# Changes to a nanobody against an HTH iclR-type domain-containing protein

The target was an HTH iclR-type domain-containing protein from Alphaproteobacteria.

Target sequence: MREALWALLMDAARSGRTLTYAEVARSLQLPPPHTIHKAALLIEDLMHSQAASNEPQLASFVVSKARGGLPAPGFFILARELGLYDGAGEGAEARAFVEGEHERCRSMY

Starting nanobody, numbered sequentially along the chain: QLQLVESGGGLVQAGGSMRLSCAASRNDGISWIGWHRQAPGKQRELVAKIPVYTKIYADSVKGRFTISRDNTKNTVYLQMNSLKVEDTAVYYCAARDVGLPEIYWGQGTQVTVSS

Computed backbone of the complex, before any changes:
């Protein structure tokens, strides 16, 4: 399952596209119930793995339309715990962090 | 809403092995579960944690400790090998729910490594 998530998000990074949490859940064919919640767990697992390897966060390509294209608040909560970002989970600072992660992913993959 | 119960601590000679267990009241919705320790006079530090698939270790225990999960028992294990006196501490099971900032803590179990 982690390999499939990694490949999905790497394709998004290469194509310059973002995905919603619902799109991730559908693309991975996660079984009901609570498929968006299951997707969030897998995304957070990938964040731990990439942080431990000093790799850029592919999770930054998973976003919420309700948040103007920013990742969910949980992304920023975990990013702080991992020592990646200690700013606000919204606004210009959050967008700059996300755009920086997108750029790093694009140059690495 | 998440209860964590540790077991397996005690006294062990340097060079020996010990296995800690943490029984969790559920296994779903957990961002990570793992172990922290606090030695006398020191701050609490991460030892190991296990999100879904990823295993993360503190540098000081890499190669000696192994974290594992048995989802059929909602239990996480810490296998501690080649124990050193410096590993003496209270070991706490800890976990965080996905998307939430709060950490749940167990009551801790004493591990004492004698020379």
């Amino acid at each position: 399952m982690r390999e499939a998530l990694w490949a999905l998000l790497m394709d998004a990074a290469r194509s310059g596209r973002t995905l919603t949490y619902a799109e991730v859940a559908r693309s991975l064919q996660l079984p009901p119930p609570h498929t968006i919640h299951k997707a969030a767990l897998l995304i957070e697992d990938l964040m731990h793995s990439q942080a431990a390897s000093n790799e850029p966060q592919l999770a930054s390509f998973v976003v919420s339309k309700a948040r103007g294209g920013l990742p969910a608040p949980g992304f920023f909560i975990l990013a702080r715990e991992l020592g990646l970002y200690d700013g606000a989970g919204e606004g210009a600072e959050a967008r700059a962090f996300v755009e920086g992660e997108h750029e790093r992913c694009r140059s690495m993959y | 809403q998440l209860q964590l119960v540790e077991s397996g601590g005690g006294l062990v000679q340097a060079g020996g092995s010990m296995r800690l267990s943490c029984a969790a009241s559920r296994n779903d919705g957990i961002s990570w579960i793992g172990w922290h320790r606090q030695a006398p006079g020191k701050q609490r530090e991460l030892v190991a944690k296990i999100p879904v698939y990823t295993k993360i270790y503190a540098d000081s225990v890499k190669g000696r400790f192994t974290i594992s999960r048995d989802n059929t028992k909602n239990t996480v294990y810490l296998q501690m090998n080649s124990l050193k006196v410096e590993d003496t501490a209270v070991y706490y099971c800890a976990a965080r729910d996905v998307g939430l900032p709060e950490i749940y803590w167990g009551q801790g179990t004493q591990v004492t490594v004698s020379s």

All structures and binding outcomes here were computed, and none was measured.

## Lysine 49 to arginine and threonine 54 to lysine

In the binder's CDR2, Lys49 lay against target His48 and formed a salt bridge with Glu81, while Thr54 hydrogen-bonded to target Arg2 and Asp45. The double change was predicted to leave the binder far less able to bind than the template, meaning the best design so far, and was dropped. No reliable complex emerged. Lysine may have been repelled by target Arg2, but either change could have been responsible.

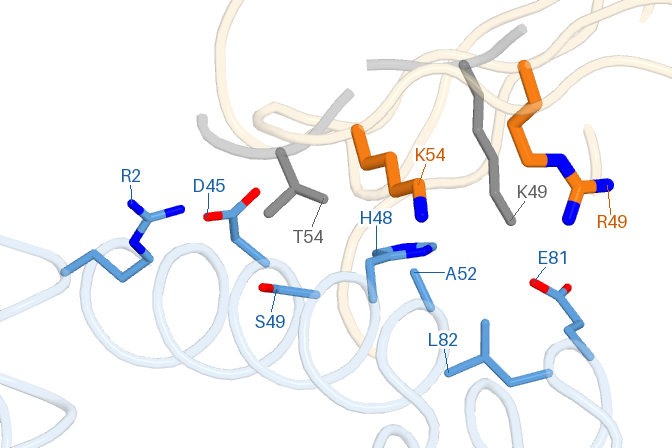
Threonine 54 to lysine and lysine 49 to arginine near target Arg2, Asp45, His48 and Glu81, with old side chains gray, new ones orange and target residues blue. Here and below, any dashes link polar atoms that lie close in one sampled model; some don't hold up in repeat predictions, and the text doesn't count them.

## Leucine 100 to glutamate

Leu100, in the binder's CDR3, only grazed target Ile77. The mutant was expected to bind about as well as the template, which was retained. Glutamate made the same glancing contact, suggesting that this peripheral position could accommodate a charge.

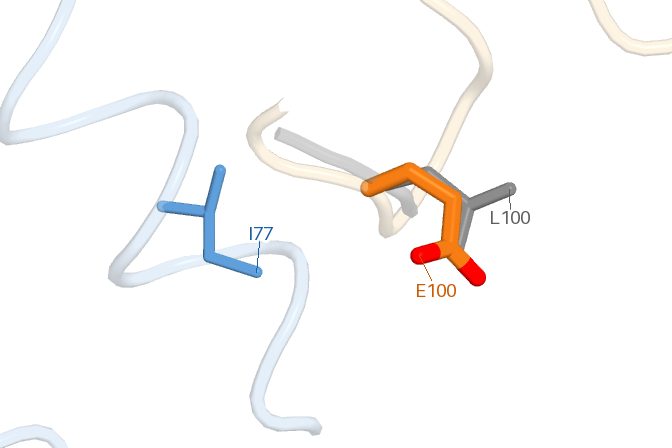
Leucine 100 to glutamate beside target Ile77.

## Tyrosine 53 to aspartate and proline 101 to leucine

Tyr53 in CDR2 rested against target Met1, Arg2, Leu42 and Asp45, and Pro101 in CDR3 against target Ile77. In predicted binding, the template held a large advantage and was kept. The mutant could not be placed with confidence. Exchanging an aromatic ring for a negative charge beside target Asp45 was a plausible cause, though it was not tested alone.

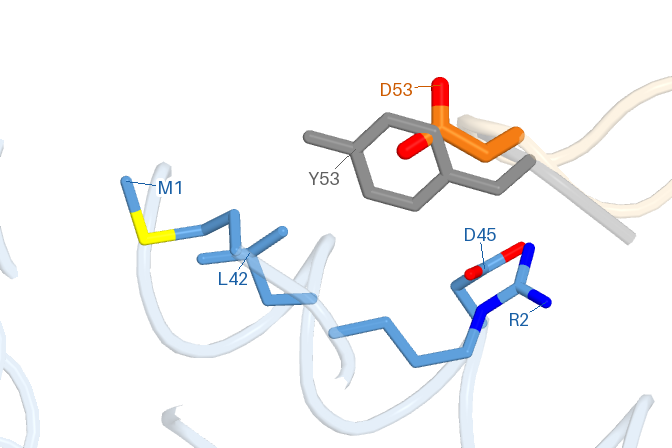
Tyrosine 53 to aspartate among target Met1, Arg2, Leu42 and Asp45.

## Serine 31 to asparagine and arginine 96 to threonine

Ser31 in CDR1 hydrogen-bonded to target Glu44, and Arg96 in CDR3 formed salt bridges with target Glu44 and Glu81. Once both were changed, binding was expected to decrease sharply, so the template stood. The bound position became uncertain. Losing a positive charge between two acidic residues may have mattered, as may the larger side chain at binder position 31.

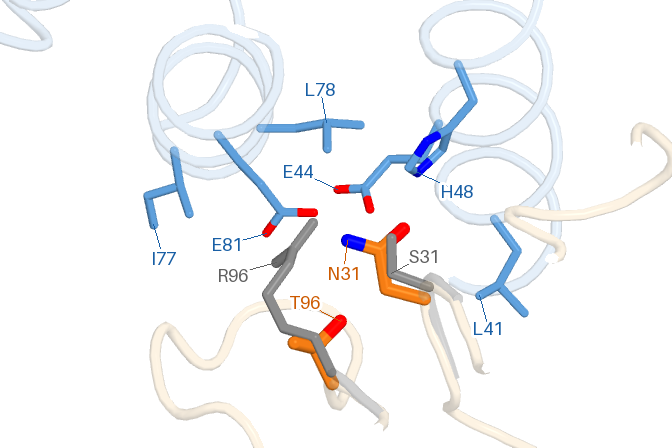
Serine 31 to asparagine and arginine 96 to threonine, laid onto the template's pose near target Glu44, His48 and Glu81.

## Valine 98 to glutamate

Val98 in CDR3 sat against target Ala40, Leu41 and Glu44. The change was predicted to leave the binder much less able to bind, and was discarded. No dependable arrangement was found. Glutamate probably suited neither the nonpolar surface of target Ala40 and Leu41 nor the like charge of Glu44.

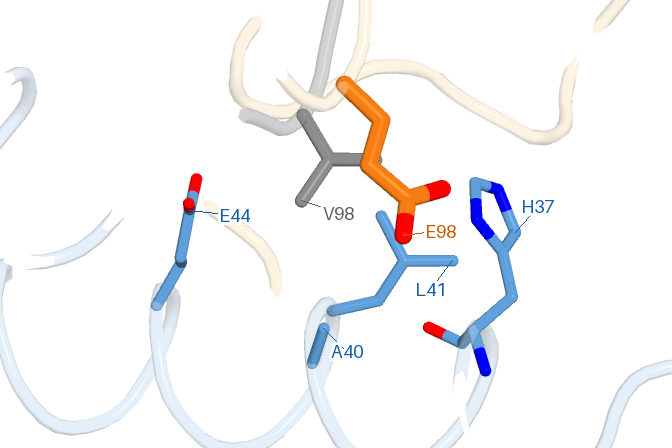
Valine 98 to glutamate, laid onto the template's pose near target Ala40, Leu41 and Glu44.

## Serine 31 to aspartate and threonine 54 to asparagine

Binder Ser31 hydrogen-bonded to target Glu44, while binder Thr54 bonded to target Arg2 and Asp45 and touched His48 and Ser49. The mutant was expected to bind far less avidly than the template, and was set aside. Its contacts could not be assigned. Aspartate may have repelled target Glu44, and asparagine may have missed threonine's hydrogen-bond geometry.

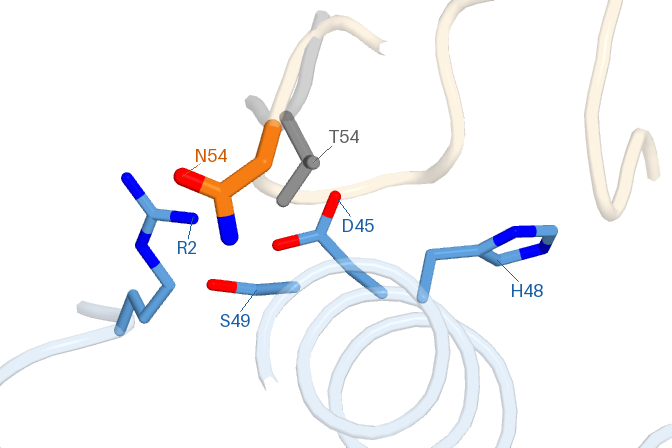
Threonine 54 to asparagine, laid onto the template's pose near target Arg2, Asp45, His48 and Ser49.

## Valine 52 to isoleucine and arginine 96 to lysine

Val52 in CDR2 touched target Leu41 and Asp45, with a backbone hydrogen bond to the latter, and binder Arg96 paired with target Glu44 and Glu81. The predicted binding advantage went to the mutant, which became the template.

Ile52 kept valine's contacts and also reached target Leu42. Lys96 still lay against target Glu81, but formed neither salt bridge in this model. Isoleucine's extra carbon may have covered the leucine patch more fully while lysine preserved the positive charge, although their contributions could not be separated.

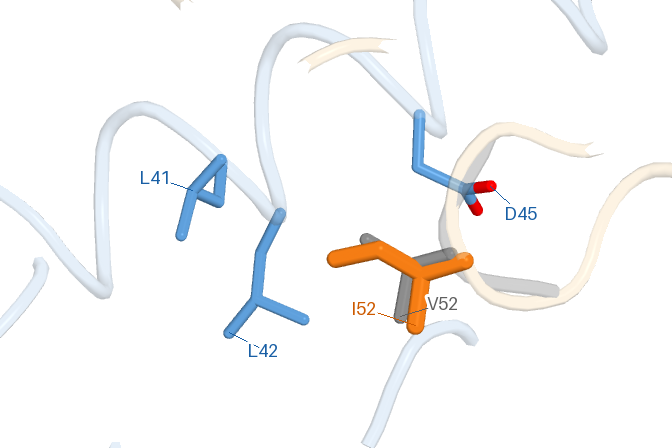
Valine 52 to isoleucine beside target Leu41, Leu42 and Asp45.

## Isoleucine 52 to lysine

Binder Ile52 contacted target Leu41, Leu42 and Asp45. With lysine in its place, binding was expected to fall steeply, so isoleucine stayed. Lys52 retained the contacts with target Leu42 and Asp45, including the backbone hydrogen bond, but lost Leu41 and gained no salt bridge. The site apparently favored nonpolar bulk despite the neighboring acid.

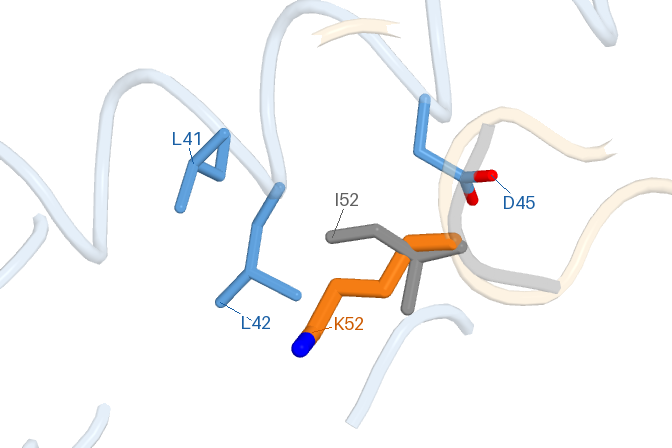
Isoleucine 52 to lysine beside target Leu41, Leu42 and Asp45.

## Aspartate 97 to glutamate

Asp97 in CDR3 had no persistent contact with the target. The change was predicted to leave the binder about as able to bind as before, and was not adopted. Glutamate found no lasting partner either, so lengthening the side chain while keeping its charge probably altered little.

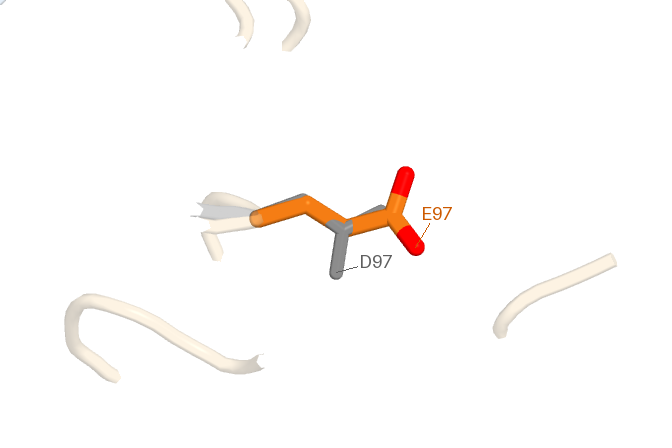
Aspartate 97 to glutamate, with no target residue close enough to be drawn.

## Serine 31 to proline and tryptophan 32 to tyrosine

In CDR1, Ser31 hydrogen-bonded to target Glu44, while Trp32 lay against target His48 and Glu81 and hydrogen-bonded to the latter. The mutant was expected to bind much less avidly, and the template remained. Modelling gave no convincing complex. Proline lacks serine's hydroxyl, and tyrosine places its hydrogen-bond donor differently from tryptophan, so either could have disrupted these bonds.

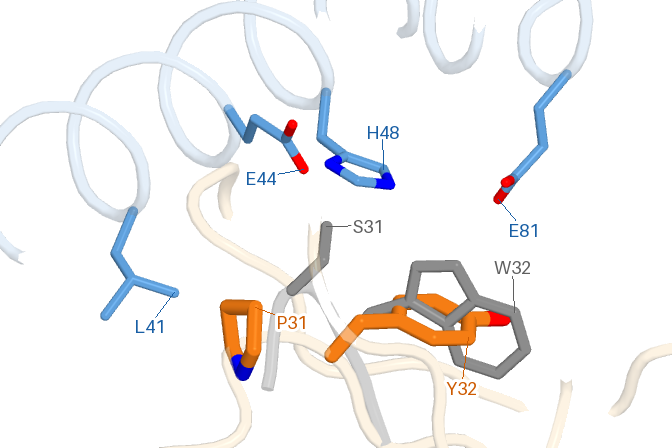
Serine 31 to proline and tryptophan 32 to tyrosine, laid onto the template's pose near target Glu44, His48 and Glu81.

## Proline 51 to glutamine and tyrosine 53 to aspartate

In CDR2, Pro51 touched target Asp45 and His48, and Tyr53 covered target Met1, Arg2, Leu42 and Asp45. The comparison of predicted binding went heavily to the template, which was kept. The mutant had no well-defined placement. Aspartate at binder position 53 was again suspect, but glutamine might also have crowded the target helix.

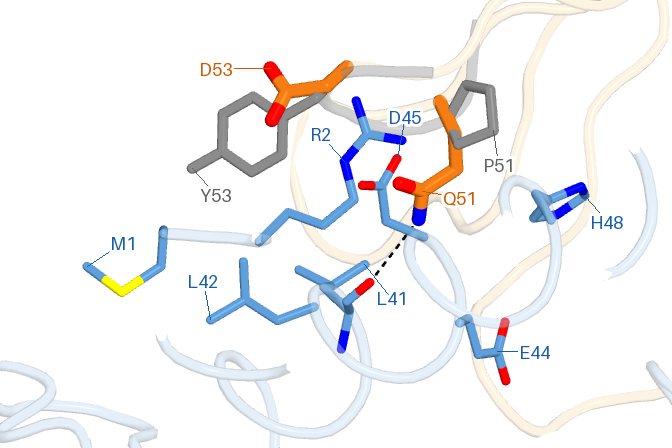
Tyrosine 53 to aspartate and proline 51 to glutamine near target Met1, Arg2, Leu42, Asp45 and His48.

## Threonine 54 to arginine and glycine 99 to histidine

Binder Thr54 hydrogen-bonded to target Arg2 and Asp45, and Gly99 in CDR3 bonded through its backbone to target Glu44. With both changes made, binding was expected to decrease greatly, and neither was kept. The new contacts were unresolved. Arginine was perhaps too long for threonine's site, and histidine may have disfavored a backbone shape available to glycine.

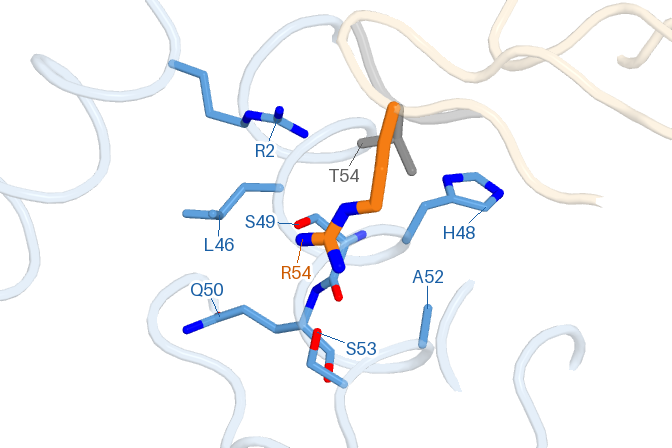
Threonine 54 to arginine, laid onto the template's pose near target Arg2, His48 and Ser49.

## Glycine 29 to valine and threonine 54 to phenylalanine

Gly29 in CDR1 lightly brushed target His37 and Leu41, whereas binder Thr54 hydrogen-bonded to target Arg2 and Asp45. The changes were predicted to leave the binder far less able to bind, and were dropped. No trustworthy pose resulted. Phenylalanine's bulk and lack of a hydroxyl offered one explanation, without excluding an effect of valine.

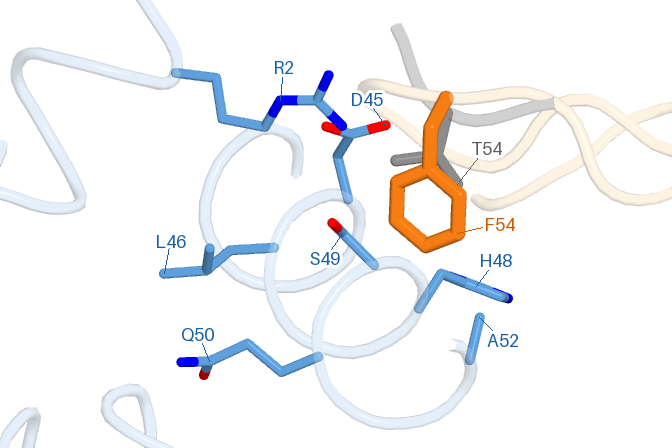
Threonine 54 to phenylalanine, laid onto the template's pose near target Arg2, Asp45, His48 and Ser49.

## Leucine 100 to tyrosine and proline 101 to asparagine

Binder Leu100 skimmed target Ile77, which binder Pro101 met more closely. The mutant was expected to bind far less avidly than the template, and was discarded. Its position on the target was unclear. Together, the more polar residues may have reshaped CDR3 or suited the target's isoleucine poorly.

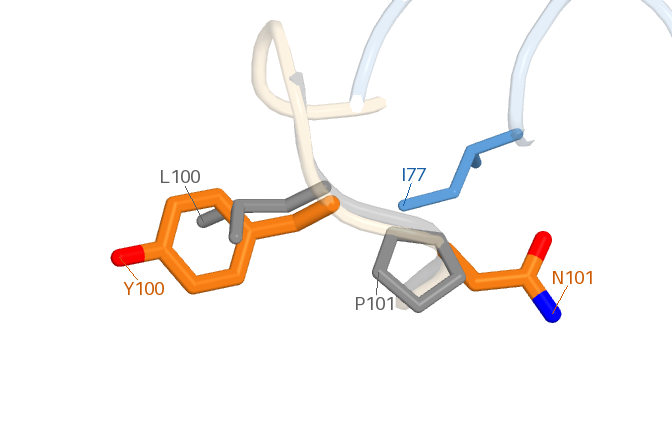
Proline 101 to asparagine and leucine 100 to tyrosine beside target Ile77.

## Proline 101 to alanine and glutamate 102 to proline

In CDR3, Pro101 rested on target Ile77, while Glu102 made no sustained target contact. Against the template, the mutant had the advantage in predicted binding, and both changes were carried forward.

Ala101 only grazed target Ile77, and Pro102 had no regular partner, so the contacts did not explain the gain. Moving the proline may have favored a useful loop shape, or removing glutamate may have eased repulsion from the acidic target surface.

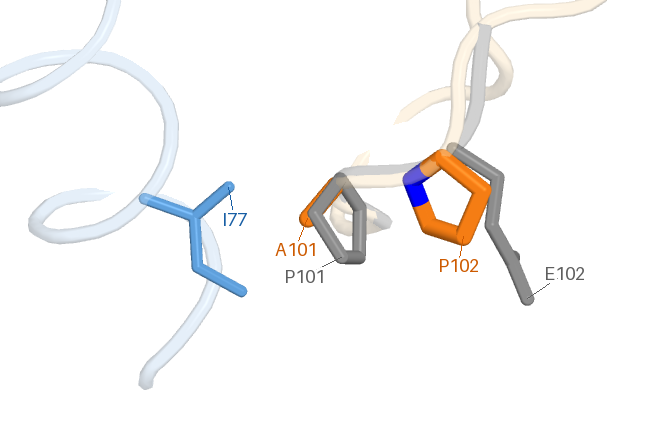
Proline 101 to alanine and glutamate 102 to proline near target Ile77.

## Proline 51 to alanine

Binder Pro51 lay against target Asp45 and His48. Once alanine replaced it, binding was expected to increase greatly, and the mutant became the template.

Ala51 touched only target Asp45. Elsewhere, target His48 gained a hydrogen bond with binder Ser31 and lost its contact with binder Lys49. Removing the proline ring may have given the loops room or freedom to settle differently around that histidine. A single change could thus alter contacts in a neighboring loop.

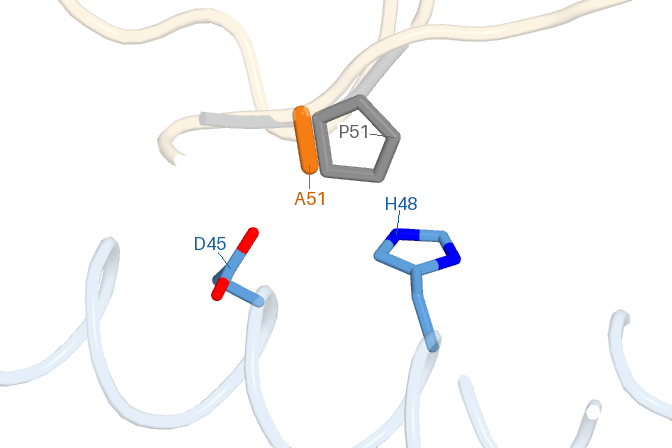
Proline 51 to alanine beside target Asp45 and His48.

## Leucine 100 to asparagine

Binder Leu100 still made only a marginal contact with target Ile77. The change was predicted to leave the binder much less able to bind, so leucine stayed. No reliable complex was obtained, and so slight a contact could not explain the loss. Because glutamate had been tolerated in an earlier template, polarity alone seemed an unlikely cause. Asparagine's backbone preferences or the altered CDR3 might have mattered.

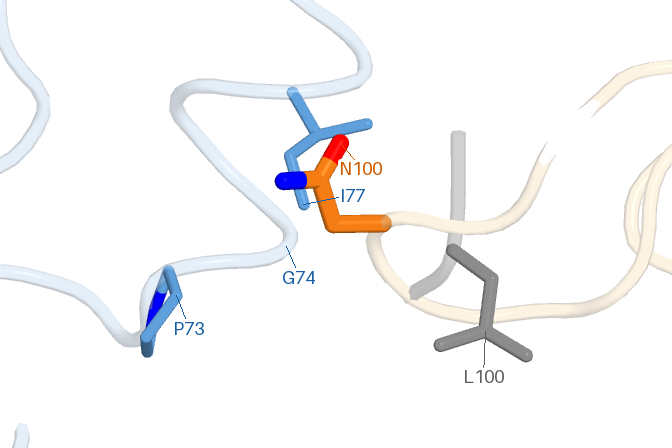
Leucine 100 to asparagine, laid onto the template's pose near target Pro73, Gly74 and Ile77.

## Serine 31 to histidine and valine 98 to tyrosine

Binder Ser31 now hydrogen-bonded to target Glu44 and His48, and binder Val98 sat against target Ala40, Leu41 and Glu44. The mutant was expected to bind far less avidly than the template, and was not kept. It could not be positioned reliably. Both changes put rings in place of compact side chains, so either may have crowded the interface.

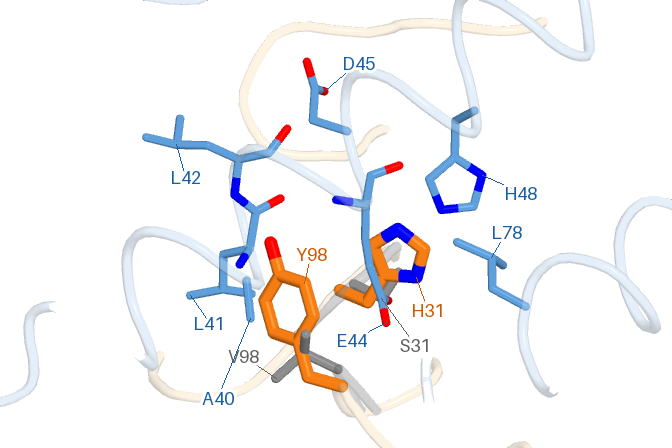
Valine 98 to tyrosine and serine 31 to histidine, laid onto the template's pose near target Ala40, Leu41, Glu44 and His48.

## The final design and the target's preferences

The best design combined valine 52 to isoleucine, arginine 96 to lysine, proline 101 to alanine, glutamate 102 to proline and proline 51 to alanine. It was predicted to bind far better than the starting nanobody, with a confidently modelled interface.

Final sequence: QLQLVESGGGLVQAGGSMRLSCAASRNDGISWIGWHRQAPGKQRELVAKIAIYTKIYADSVKGRFTISRDNTKNTVYLQMNSLKVEDTAVYYCAAKDVGLAPIYWGQGTQVTVSS

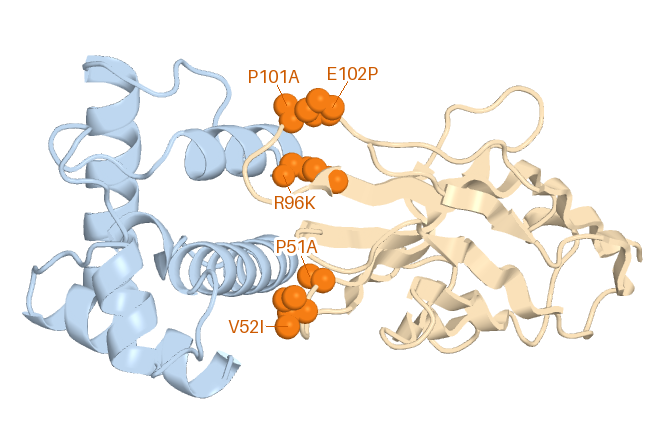
The whole final complex, with the target pale blue, the binder pale orange and side chains that differ from the start as orange spheres.

The predictions favored a binder that offered hydrogen bonds to target Glu44, Asp45 and Glu81 while covering the nonpolar residues nearby. In CDR2, this meant a small Ala51, a nonpolar Ile52 against target Leu41 and Leu42, an aromatic Tyr53 reaching target Met1 and Arg2, and a compact, hydroxyl-bearing Thr54. The backbone of binder residues 52 to 54 hydrogen-bonded to target Asp45.

In CDR1, the favored design kept a small, polar Ser31 bonded to target Glu44 and His48, and an aromatic Trp32 bonded to target Glu81. CDR3 supplied a positive Lys96, which in the final model did form a salt bridge with target Glu44, a compact, nonpolar Val98, and Gly99, whose backbone bonded to the same glutamate. Binder Ala101 and Pro102 were favored as a pair.

The predictions argued most directly against lysine at binder position 52, glutamate at 98 and, in the final CDR3, asparagine at 100. On the less certain evidence of paired changes, they also disfavored replacing binder Ser31 or Thr54 with larger residues, putting aspartate at 53, or removing the positive charge at 96.